Interviewer: The surface this binder covers is a broken one: helix faces, strand edges and loops on the transcription activator effector binding protein from Cyclobacterium. The chain shown may be only one domain of it.
Target sequence: MQAQIIMMNAKQLVGFNSPMSIMRNKTQALWKRFMKQNTIESSEFIAMQIYGPDYFSTFDPTKAFQQWACVEVDNLELIPEEMAPVLIPAGLYAKFNYKGPSTDHSIYDYIYRQWLPKSKYTIDNRPHFQVMGEKYSNTSSDSEEEIWIPILNK
Starting minibinder, 89 residues: DDDDDDEEDEELLAAEILLIYRILKAGLEEYDPILDRLGIDDKEERRRKIDELIDAIMRFLVSRGIDEDLFKLVVSAMLSSENFRRFFE

Predicted starting complex, target first:
């Protein structure tokens, strides 16, 4: 599997967020709320994780991060009442196209054990996100999604 | 749907995550100086040995009922952190 290295423009998003941690993951509840209340039509939804400045300096599965369930919008002038605005900053990202069960973490194992150590990049302190389009499925073994990792040249 | 079931599932999941983490942490920290004593200095050979250790730990924990996908989640999360990426750099 090859990473695509992309200099991405900023993305304007609206959605719901919830604090959670690796040990107390509330992703299902967050997406249930988003899908129940979202009125914005889109072919893609975005899952995004926002970490504090020291989140990646040491591993601690109890550390909190903000998980977002979002949709991209053209502008932030009219935000649905119960949604909040958020940006994905512009910058350099590594994009991985994943096909397989959405519950399988083999792609992240590959990224952090195989790809990243052999690359000239390190992880930057910007949001991580996944793009779930029309081929995404919670129940299909042929689900497809994009995994975007913020990177810097070493 | 059931709040009581959800809370018990979360506690079991948290316990498994901590178990995986502690075993991986101990293995990596103890094995690194062993590689030094064995004279394994080549960067790629050390990375291969570390990968073999992680895979051995996975096979053991999976044989004891730990979900393989959960193990991979914890490994990837640990290796996203600077203090554990050093074993591969």
């Amino acid at each position: 599997m090859q990473a695509q290295i992309i200099m991405m423009n900023a993305k304007q998003l609206v959605g719901f967020n919830s604090p959670m941690s690796i040990m107390r993951n509330k992703t299902q509840a967050l997406w249930k709320r988003f899908m129940k209340q979202n009125t914005i039509e889109s072919s893609e939804f975005i899952a995004m994780q926002i970490y504090g400045p020291d989140y990646f300096s040491t591993f601690d599965p109890t550390k909190a991060f903000q998980q977002w369930a979002c949709v991209e919008v053209d502008n932030l002038e009219l935000i649905p009442e119960e949604m909040a605005p958020v940006l994905i900053p512009a910058g350099l990202y590594a994009k991985f196209n994943y096909k397989g069960p959405s519950t399988d973490h083999s792609i992240y194992d590959y990224i952090y054990r195989q790809w990243l150590p052999k690359s000239k990049y390190t992880i930057d302190n910007r949001p991580h996100f996944q793009v779930m389009g029309e081929k995404y499925s919670n129940t299909s073994s042929d689900s497809e999604e994009e995994i975007w990792i913020p990177i810097l040249n070493k | 749907d059931d709040d009581d079931d959800d809370e018990e599932d979360e506690e079991l999941l948290a316990a498994e995550i901590l178990l995986i983490y502690r075993i991986l942490k101990a293995g990596l920290e103890e094995y690194d100086p062993i590689l030094d004593r064995l004279g394994i200095d080549d960067k790629e050979e050390r990375r291969r040995k570390i990968d073999e250790l992680i895979d051995a730990i996975m096979r053991f924990l999976v044989s004891r009922g730990i979900d393989e996908d959960l193990f991979k989640l914890v490994v990837s999360a640990m290796l996203s952190s600077e203090n554990f990426r050093r074993f591969f750099e």
What does the binder meet there?

Designer: Three kinds of ground. One is a greasy loop patch around the target's Ile22, Met23 and Phe59. The second is a helix with mixed chemistry, carrying His105, Asp109, Tyr112 and Arg113. The third is a loop, Phe56 to Phe59, with exposed backbone. The binder lays helix 1 on the first, helices 2 and 3 on the second, and the loop after helix 3 on the third. Both the structures and the outcomes discussed here are computed estimates; no binding has been measured.

Interviewer: The first variant has two swaps, Asp1Pro and Ile17Val. What do the old residues do?

Designer: Asp1, in the loop at the binder's start, forms a salt bridge with the target's Lys32. Ile17, on helix 1, packs against Ile22 and Met23. The double variant is predicted to bind worse, so the starting design remains the incumbent. The model gives no reliable view of the new contacts. Proline removes a charge and valine is a smaller greasy side chain; either loss could matter, and the pair can't be separated.

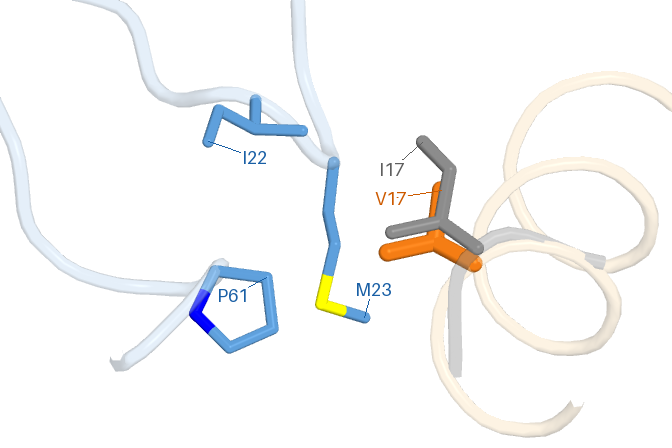
Ile17Val in close-up, with the old side chain in gray, the new one in orange and the target's Ile22, Met23 and Pro61 in blue. The close-ups each come from a single predicted structure, whose polar contacts are dashed; the text counts only contacts that most of the models share.

Interviewer: Ile17Tyr now, as a single swap at the same helix 1 position.

Designer: The isoleucine lies against the target's Ile22 and Met23, a purely greasy contact. With tyrosine, predicted affinity falls, and the incumbent stays. The new pose is too uncertain to read. Tyrosine is larger and carries a polar hydroxyl, so it probably suits this patch less well than isoleucine.

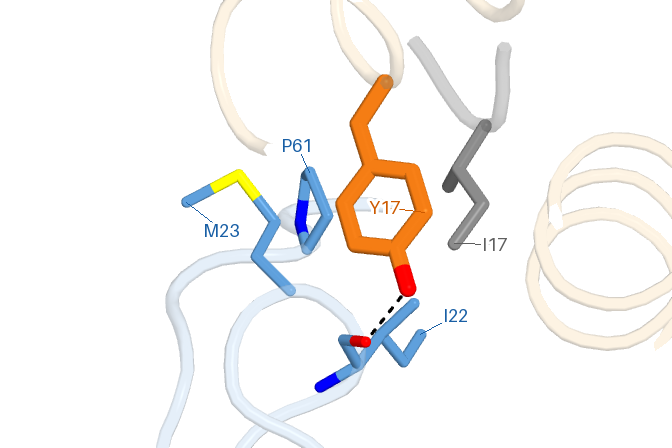
Ile17Tyr in close-up, beside the target's Ile22, Met23 and Pro61.

Interviewer: Next come Leu79Val and Glu82Pro together.

Designer: Leu79, on helix 3, packs on the target's Tyr112 and Arg113. Glu82, in the loop that follows, pairs backbone to backbone with Phe56 and rests on Ser57. This variant is a poorer predicted binder and is set aside. Its interface can't be trusted in detail. Proline stiffens the backbone, which may disturb the pairing with Phe56, but the smaller valine could also contribute.

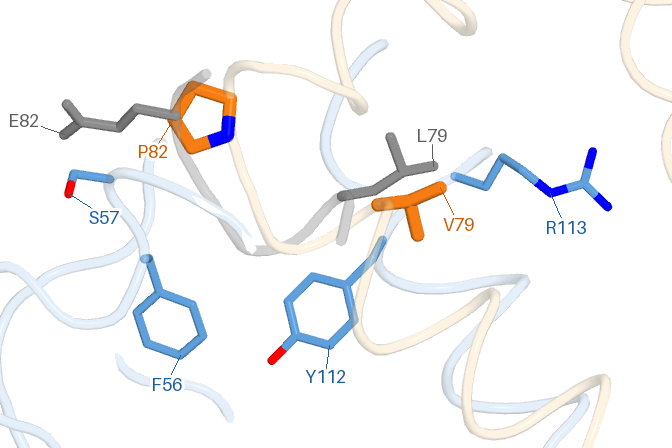
Leu79Val and Glu82Pro in close-up, with the target's Phe56, Ser57, Tyr112 and Arg113.

Interviewer: Glu82Ala with Phe88Gly?

Designer: Glu82 has the contacts just described, with Phe56 and Ser57. Phe88, near the binder's end, packs on the target's Pro117. The combination is predicted to be deleterious, leaving the incumbent unchanged. No dependable contacts emerge for either new residue. Glycine has no side chain to replace the phenylalanine ring, a plausible cost, though the alanine swap can't be cleared.

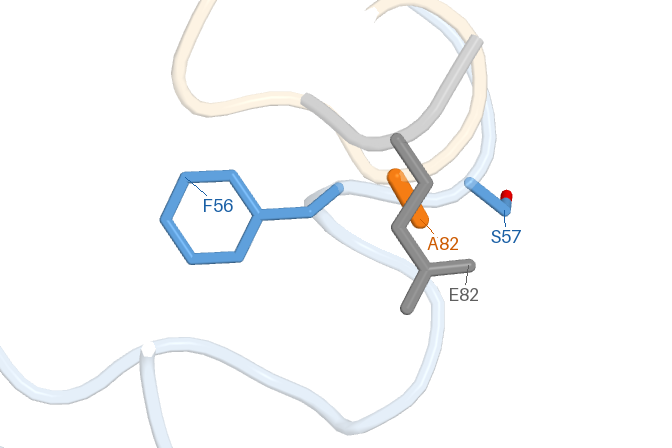
Glu82Ala in close-up, near the target's Phe56 and Ser57.

Interviewer: Then a triple: Ile17Phe, Leu73Ser and Ser81Phe.

Designer: Ile17 packs on Ile22 and Met23. Leu73, on helix 3, packs on the target's His105. Ser81, in the loop, touches Thr58 and Phe59, and its side chain hydrogen-bonds to the backbone of Phe59. Predicted affinity falls, and the starting design holds its place. The modelled pose is unclear. Phenylalanine can't make Ser81's side-chain hydrogen bond, which may be part of the problem, but three swaps at once leave the cause open.

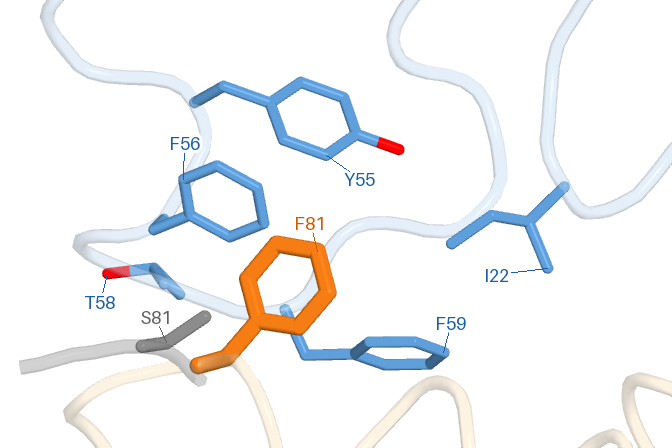
Ser81Phe in close-up, surrounded by the target's Ile22, Tyr55, Phe56, Thr58 and Phe59.

Interviewer: Ala77Asp is a single swap on helix 3.

Designer: Ala77 is a small residue packed against the target's Phe59. Aspartate there is predicted to bind worse, and the incumbent survives. The model doesn't settle on a clear arrangement. A negative charge facing an aromatic ring, where a small nonpolar group sat, is the likely difficulty.

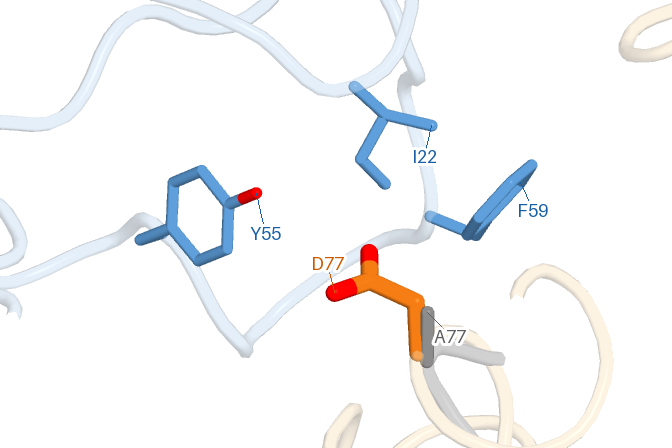
Ala77Asp in close-up, with the target's Ile22, Tyr55 and Phe59.

Interviewer: Over to helix 2, with Asp51Gln.

Designer: Asp51 meets the target's Arg113 twice, through a salt bridge and through a hydrogen bond from its own backbone. The glutamine variant is a poorer predicted binder, so nothing is carried forward. Its contacts are not resolved with confidence. Glutamine is polar but neutral, so the lost charge opposite Arg113 is a reasonable suspect.

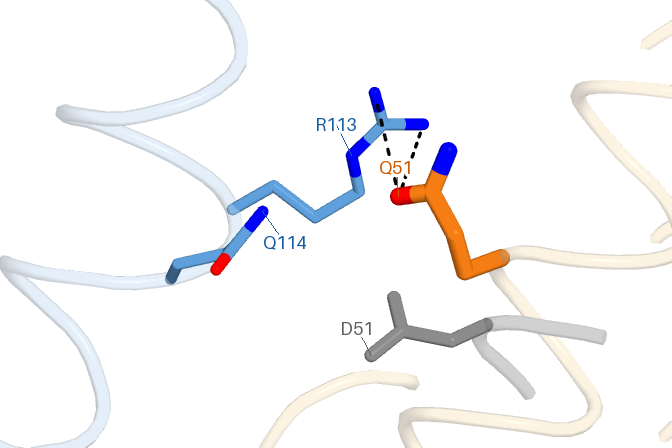
Asp51Gln in close-up, facing the target's Arg113 and Gln114.

Interviewer: Leu79Tyr, this time with no second swap.

Designer: Leu79 packs on the target's Tyr112 and Arg113. With tyrosine in its place, the design is predicted to bind worse, and the incumbent stands. The new side chain's position is uncertain. Its extra bulk may be hard to fit here.

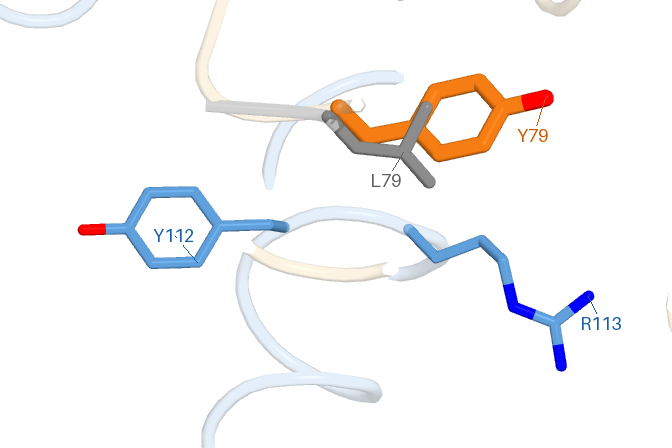
Leu79Tyr in close-up, against the target's Tyr112 and Arg113.

Interviewer: Asp69Ser, also on helix 3?

Designer: Asp69 sits close to the target's Asp104, like charge near like charge, while its backbone hydrogen-bonds to His105. Predicted affinity rises by a large margin, and Asp69Ser becomes the incumbent. In the new model, the serine side chain hydrogen-bonds to the backbone of Thr103 and His105, and there is a further hydrogen bond to His105. Removing the repulsion with Asp104 while keeping a small polar group probably explains the gain.

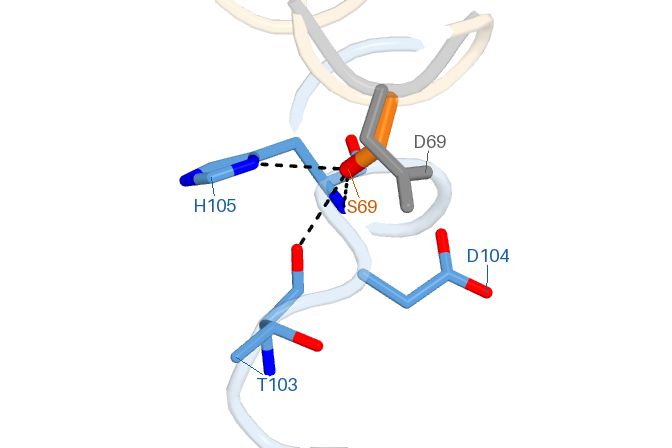
Asp69Ser in close-up, with the target's Thr103, Asp104 and His105.

Interviewer: On that new incumbent, Leu79Glu and Phe88Ile.

Designer: Leu79 still packs on Tyr112 and Arg113, and Phe88 on Pro117. The pair is predicted to be strongly deleterious, so Asp69Ser remains the one to beat. No trustworthy interface is modelled. Glutamate puts a charge where a greasy side chain lay, and isoleucine gives up an aromatic ring; the blame can't be divided.

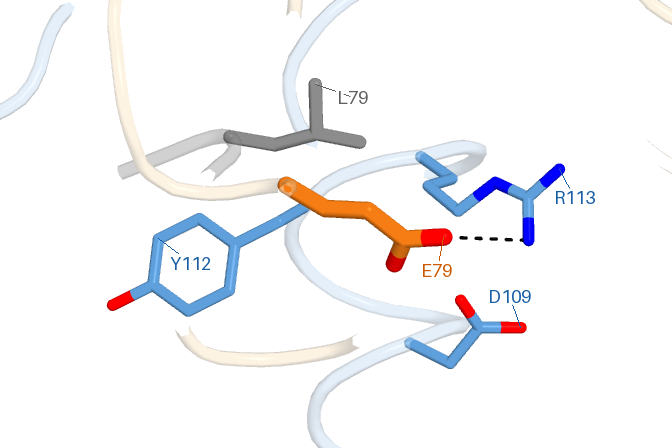
Leu79Glu in close-up, near the target's Asp109, Tyr112 and Arg113.

Interviewer: Another triple: Asp55Glu, Lys72Ser and Glu82Gly.

Designer: Asp55, on helix 2, forms a salt bridge with Arg113. Lys72, on helix 3, packs on the target's His105, Ser106 and Asp109 and hydrogen-bonds to Ser106. Glu82 pairs with the backbone of Phe56 and touches Ser57. Predicted affinity falls sharply, and the incumbent is kept. The variant's contacts remain unclear. Serine is much shorter than lysine and may give up packing, but the other two swaps could be equally responsible.

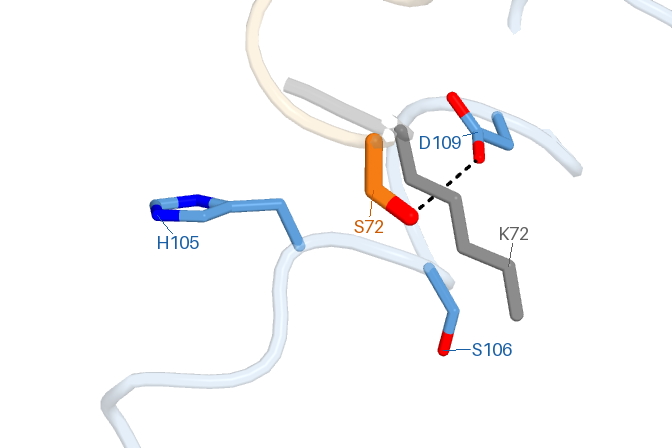
Lys72Ser in close-up, with the target's His105, Ser106 and Asp109.

Interviewer: Asp51Asn comes alone.

Designer: As before, Asp51 holds Arg113 by a salt bridge and a backbone hydrogen bond. The asparagine variant is a much poorer predicted binder, and the incumbent doesn't change. Again the pose is not dependable. Asparagine is nearly the same size as aspartate, so this swap points to the missing charge, at least in this version of the design.

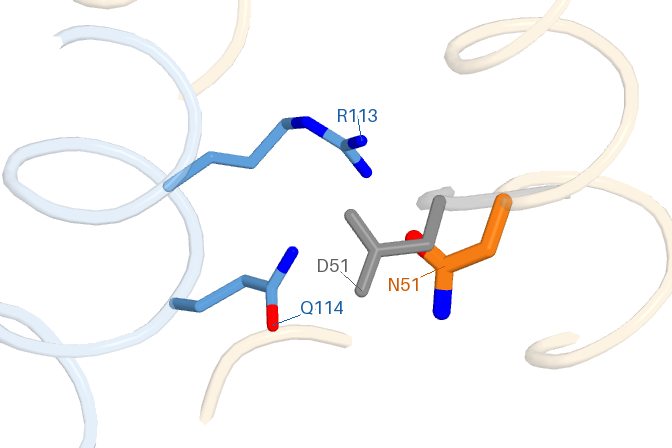
Asp51Asn in close-up on the Asp69Ser design, with the target's Arg113 and Gln114.

Interviewer: Asp51Phe, Leu73Ser and Ser76Ala together?

Designer: Asp51 binds Arg113, Leu73 packs on His105, and Ser76, on helix 3, packs on the target's Tyr108 and Tyr112. This variant is predicted to bind far worse and is dropped. The model offers no firm contacts. Phenylalanine can't form a salt bridge with Arg113, which may hurt, yet the combination hides each swap's share.

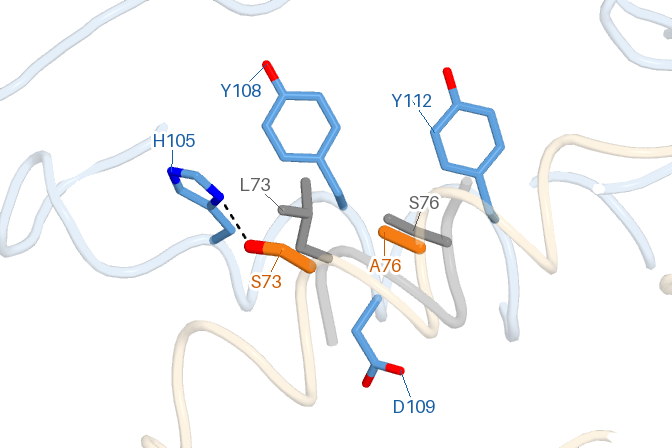
Leu73Ser and Ser76Ala in close-up, with the target's His105, Tyr108, Asp109 and Tyr112.

Interviewer: Now Lys72His, Glu82Lys and Asn83Glu.

Designer: Lys72 packs on His105, Ser106 and Asp109, with a hydrogen bond to Ser106. Glu82 pairs with Phe56's backbone and touches Ser57. Asn83, its loop neighbor, pairs with the backbone of Ser57, packs on Thr58 and uses its side chain to hydrogen-bond to the backbone of Phe59. The triple is a better predicted binder and becomes the incumbent. His72 keeps the packing but now hydrogen-bonds to Asp109, while Lys82 and Glu83 retain the old loop contacts. The new bond to Asp109 may help, though no single swap is isolated. Nearby, Val75 gains contact with Asp109 and Phe88 with Arg113, while Ser76 and Leu79 lose Tyr112.

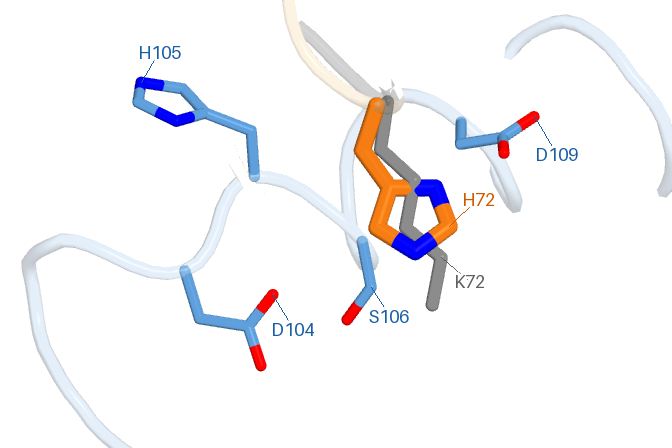
Lys72His in close-up, with the target's Asp104, His105, Ser106 and Asp109.

Interviewer: Ser69Ala with Glu83Val, on this latest version.

Designer: Ser69's side chain hydrogen-bonds to the backbone of Thr103 and His105, with another hydrogen bond to His105. Glu83 has the loop contacts just listed. Predicted affinity drops heavily, so the triple stays the incumbent. The resulting interface is not modelled with confidence. Neither new side chain can hydrogen-bond, a likely loss at both places, but the two can't be weighed separately.

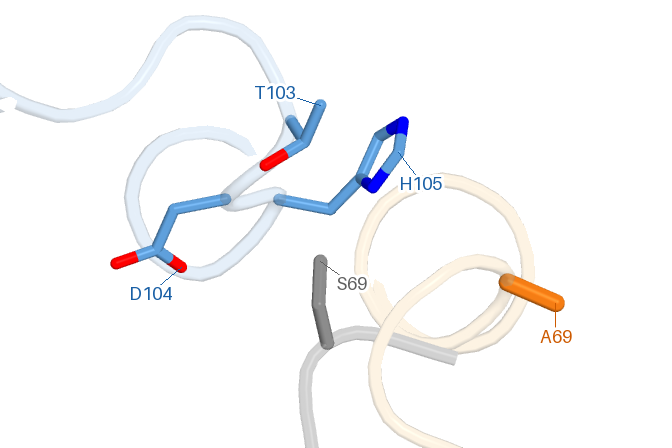
Ser69Ala in close-up, laid onto the earlier design's pose, with the target's Thr103, Asp104 and His105.

Interviewer: Asp51Asn returns, paired with Leu79Ala.

Designer: In this incumbent, Asp51 has a salt bridge with Arg113 and a hydrogen bond to Gln114, while Leu79 packs on Arg113 only. The pair is predicted to be beneficial and is carried forward. Asn51 hydrogen-bonds to Arg113, and Ala79 touches both Tyr112 and Arg113. Elsewhere, Arg47 reaches Lys118, Leu73 reaches Ile22 and Ser76 reaches Asp109. The smaller alanine may allow a closer fit. Asp51Asn alone fared far worse in an earlier background, so its success here may depend on its partner, on the other changes, or on both.

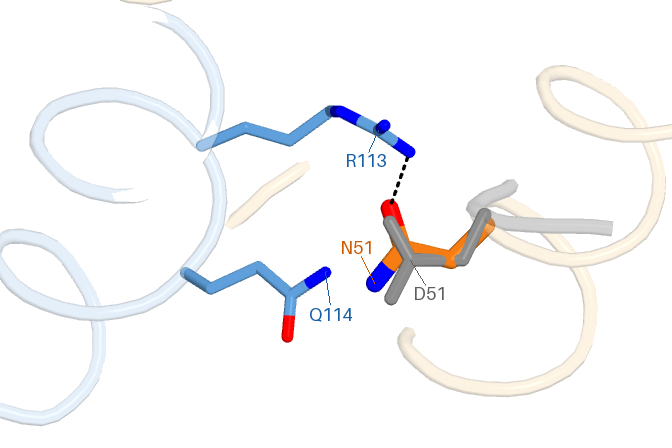
Asp51Asn in close-up, in the variant that also carries Leu79Ala, with the target's Arg113 and Gln114.

Interviewer: And Ile54Val with Ser80Ala?

Designer: Ile54, on helix 2, packs on Arg113. Ser80, on helix 3, packs on the target's Phe56 and Tyr112. Predicted affinity rises, and this variant takes over as the incumbent. Val54 and Ala80 keep the same partners, and Arg85 gains a hydrogen bond to Thr122. Losing a polar hydroxyl beside two aromatic residues may help, but the contacts don't show which swap matters.

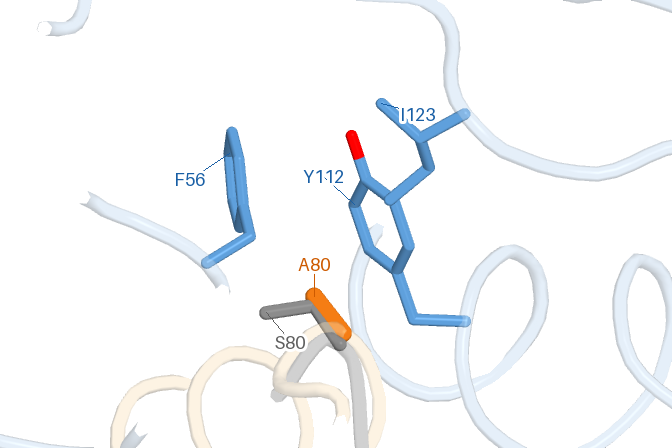
Ser80Ala in close-up, with the target's Phe56, Tyr112 and Ile123.

Interviewer: So which design finishes on top?

Designer: That last variant, predicted to bind far better than the starting design. It carries Asp51Asn, Ile54Val, Asp69Ser, Lys72His, Leu79Ala, Ser80Ala, Glu82Lys and Asn83Glu.
Final design: DDDDDDEEDEELLAAEILLIYRILKAGLEEYDPILDRLGIDDKEERRRKINELVDAIMRFLVSRGIDESLFHLVVSAMAASKEFRRFFE

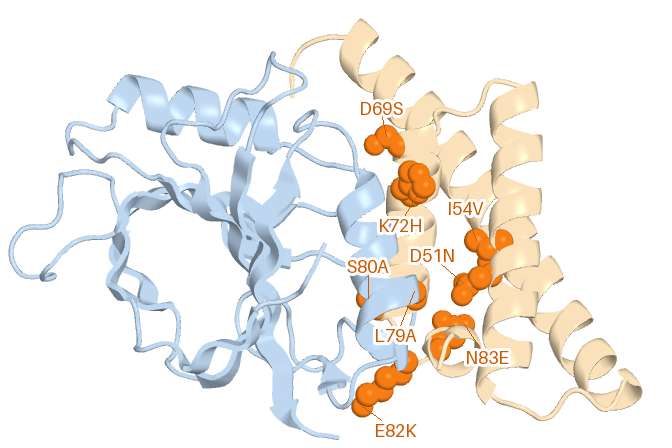
The whole final complex, target in pale blue and binder in pale orange, with the side chains that differ from the start shown as orange spheres.

Interviewer: What does this target want from a binder?

Designer: The predictions favor matching each patch with its own chemistry. Against the target's Ile22 and Met23, they favor isoleucine at 17: tyrosine alone does worse, and valine and phenylalanine fail in combinations. Against Phe59, position 77 should stay small and uncharged.

Near Asp104, avoid a negative charge. The clearest single gain is serine at 69, a small side chain that can hydrogen-bond to the neighboring backbone. Alanine there fails, though alongside another swap. Histidine at 72 suits His105 and Asp109 in the model, but its benefit is never isolated.

Around Arg113, context matters. Aspartate at 51 outperforms glutamine and asparagine when each is swapped alone, yet asparagine works beside alanine at 79. That position accepts a small nonpolar residue in this setting and disfavors tyrosine; valine and glutamate fail only in company. Alanine at 80 fits beside Phe56 and Tyr112.

In the loop, preserve the backbone pairing with Phe56 and Ser57. Lysine at 82 and glutamate at 83 are compatible with it, while proline, alanine and glycine at 82 all appear in losing combinations. Keeping Ser81, Leu73 and an aromatic residue at 88 is the cautious choice, since every variant that changes them is predicted to bind worse, but never on their account alone.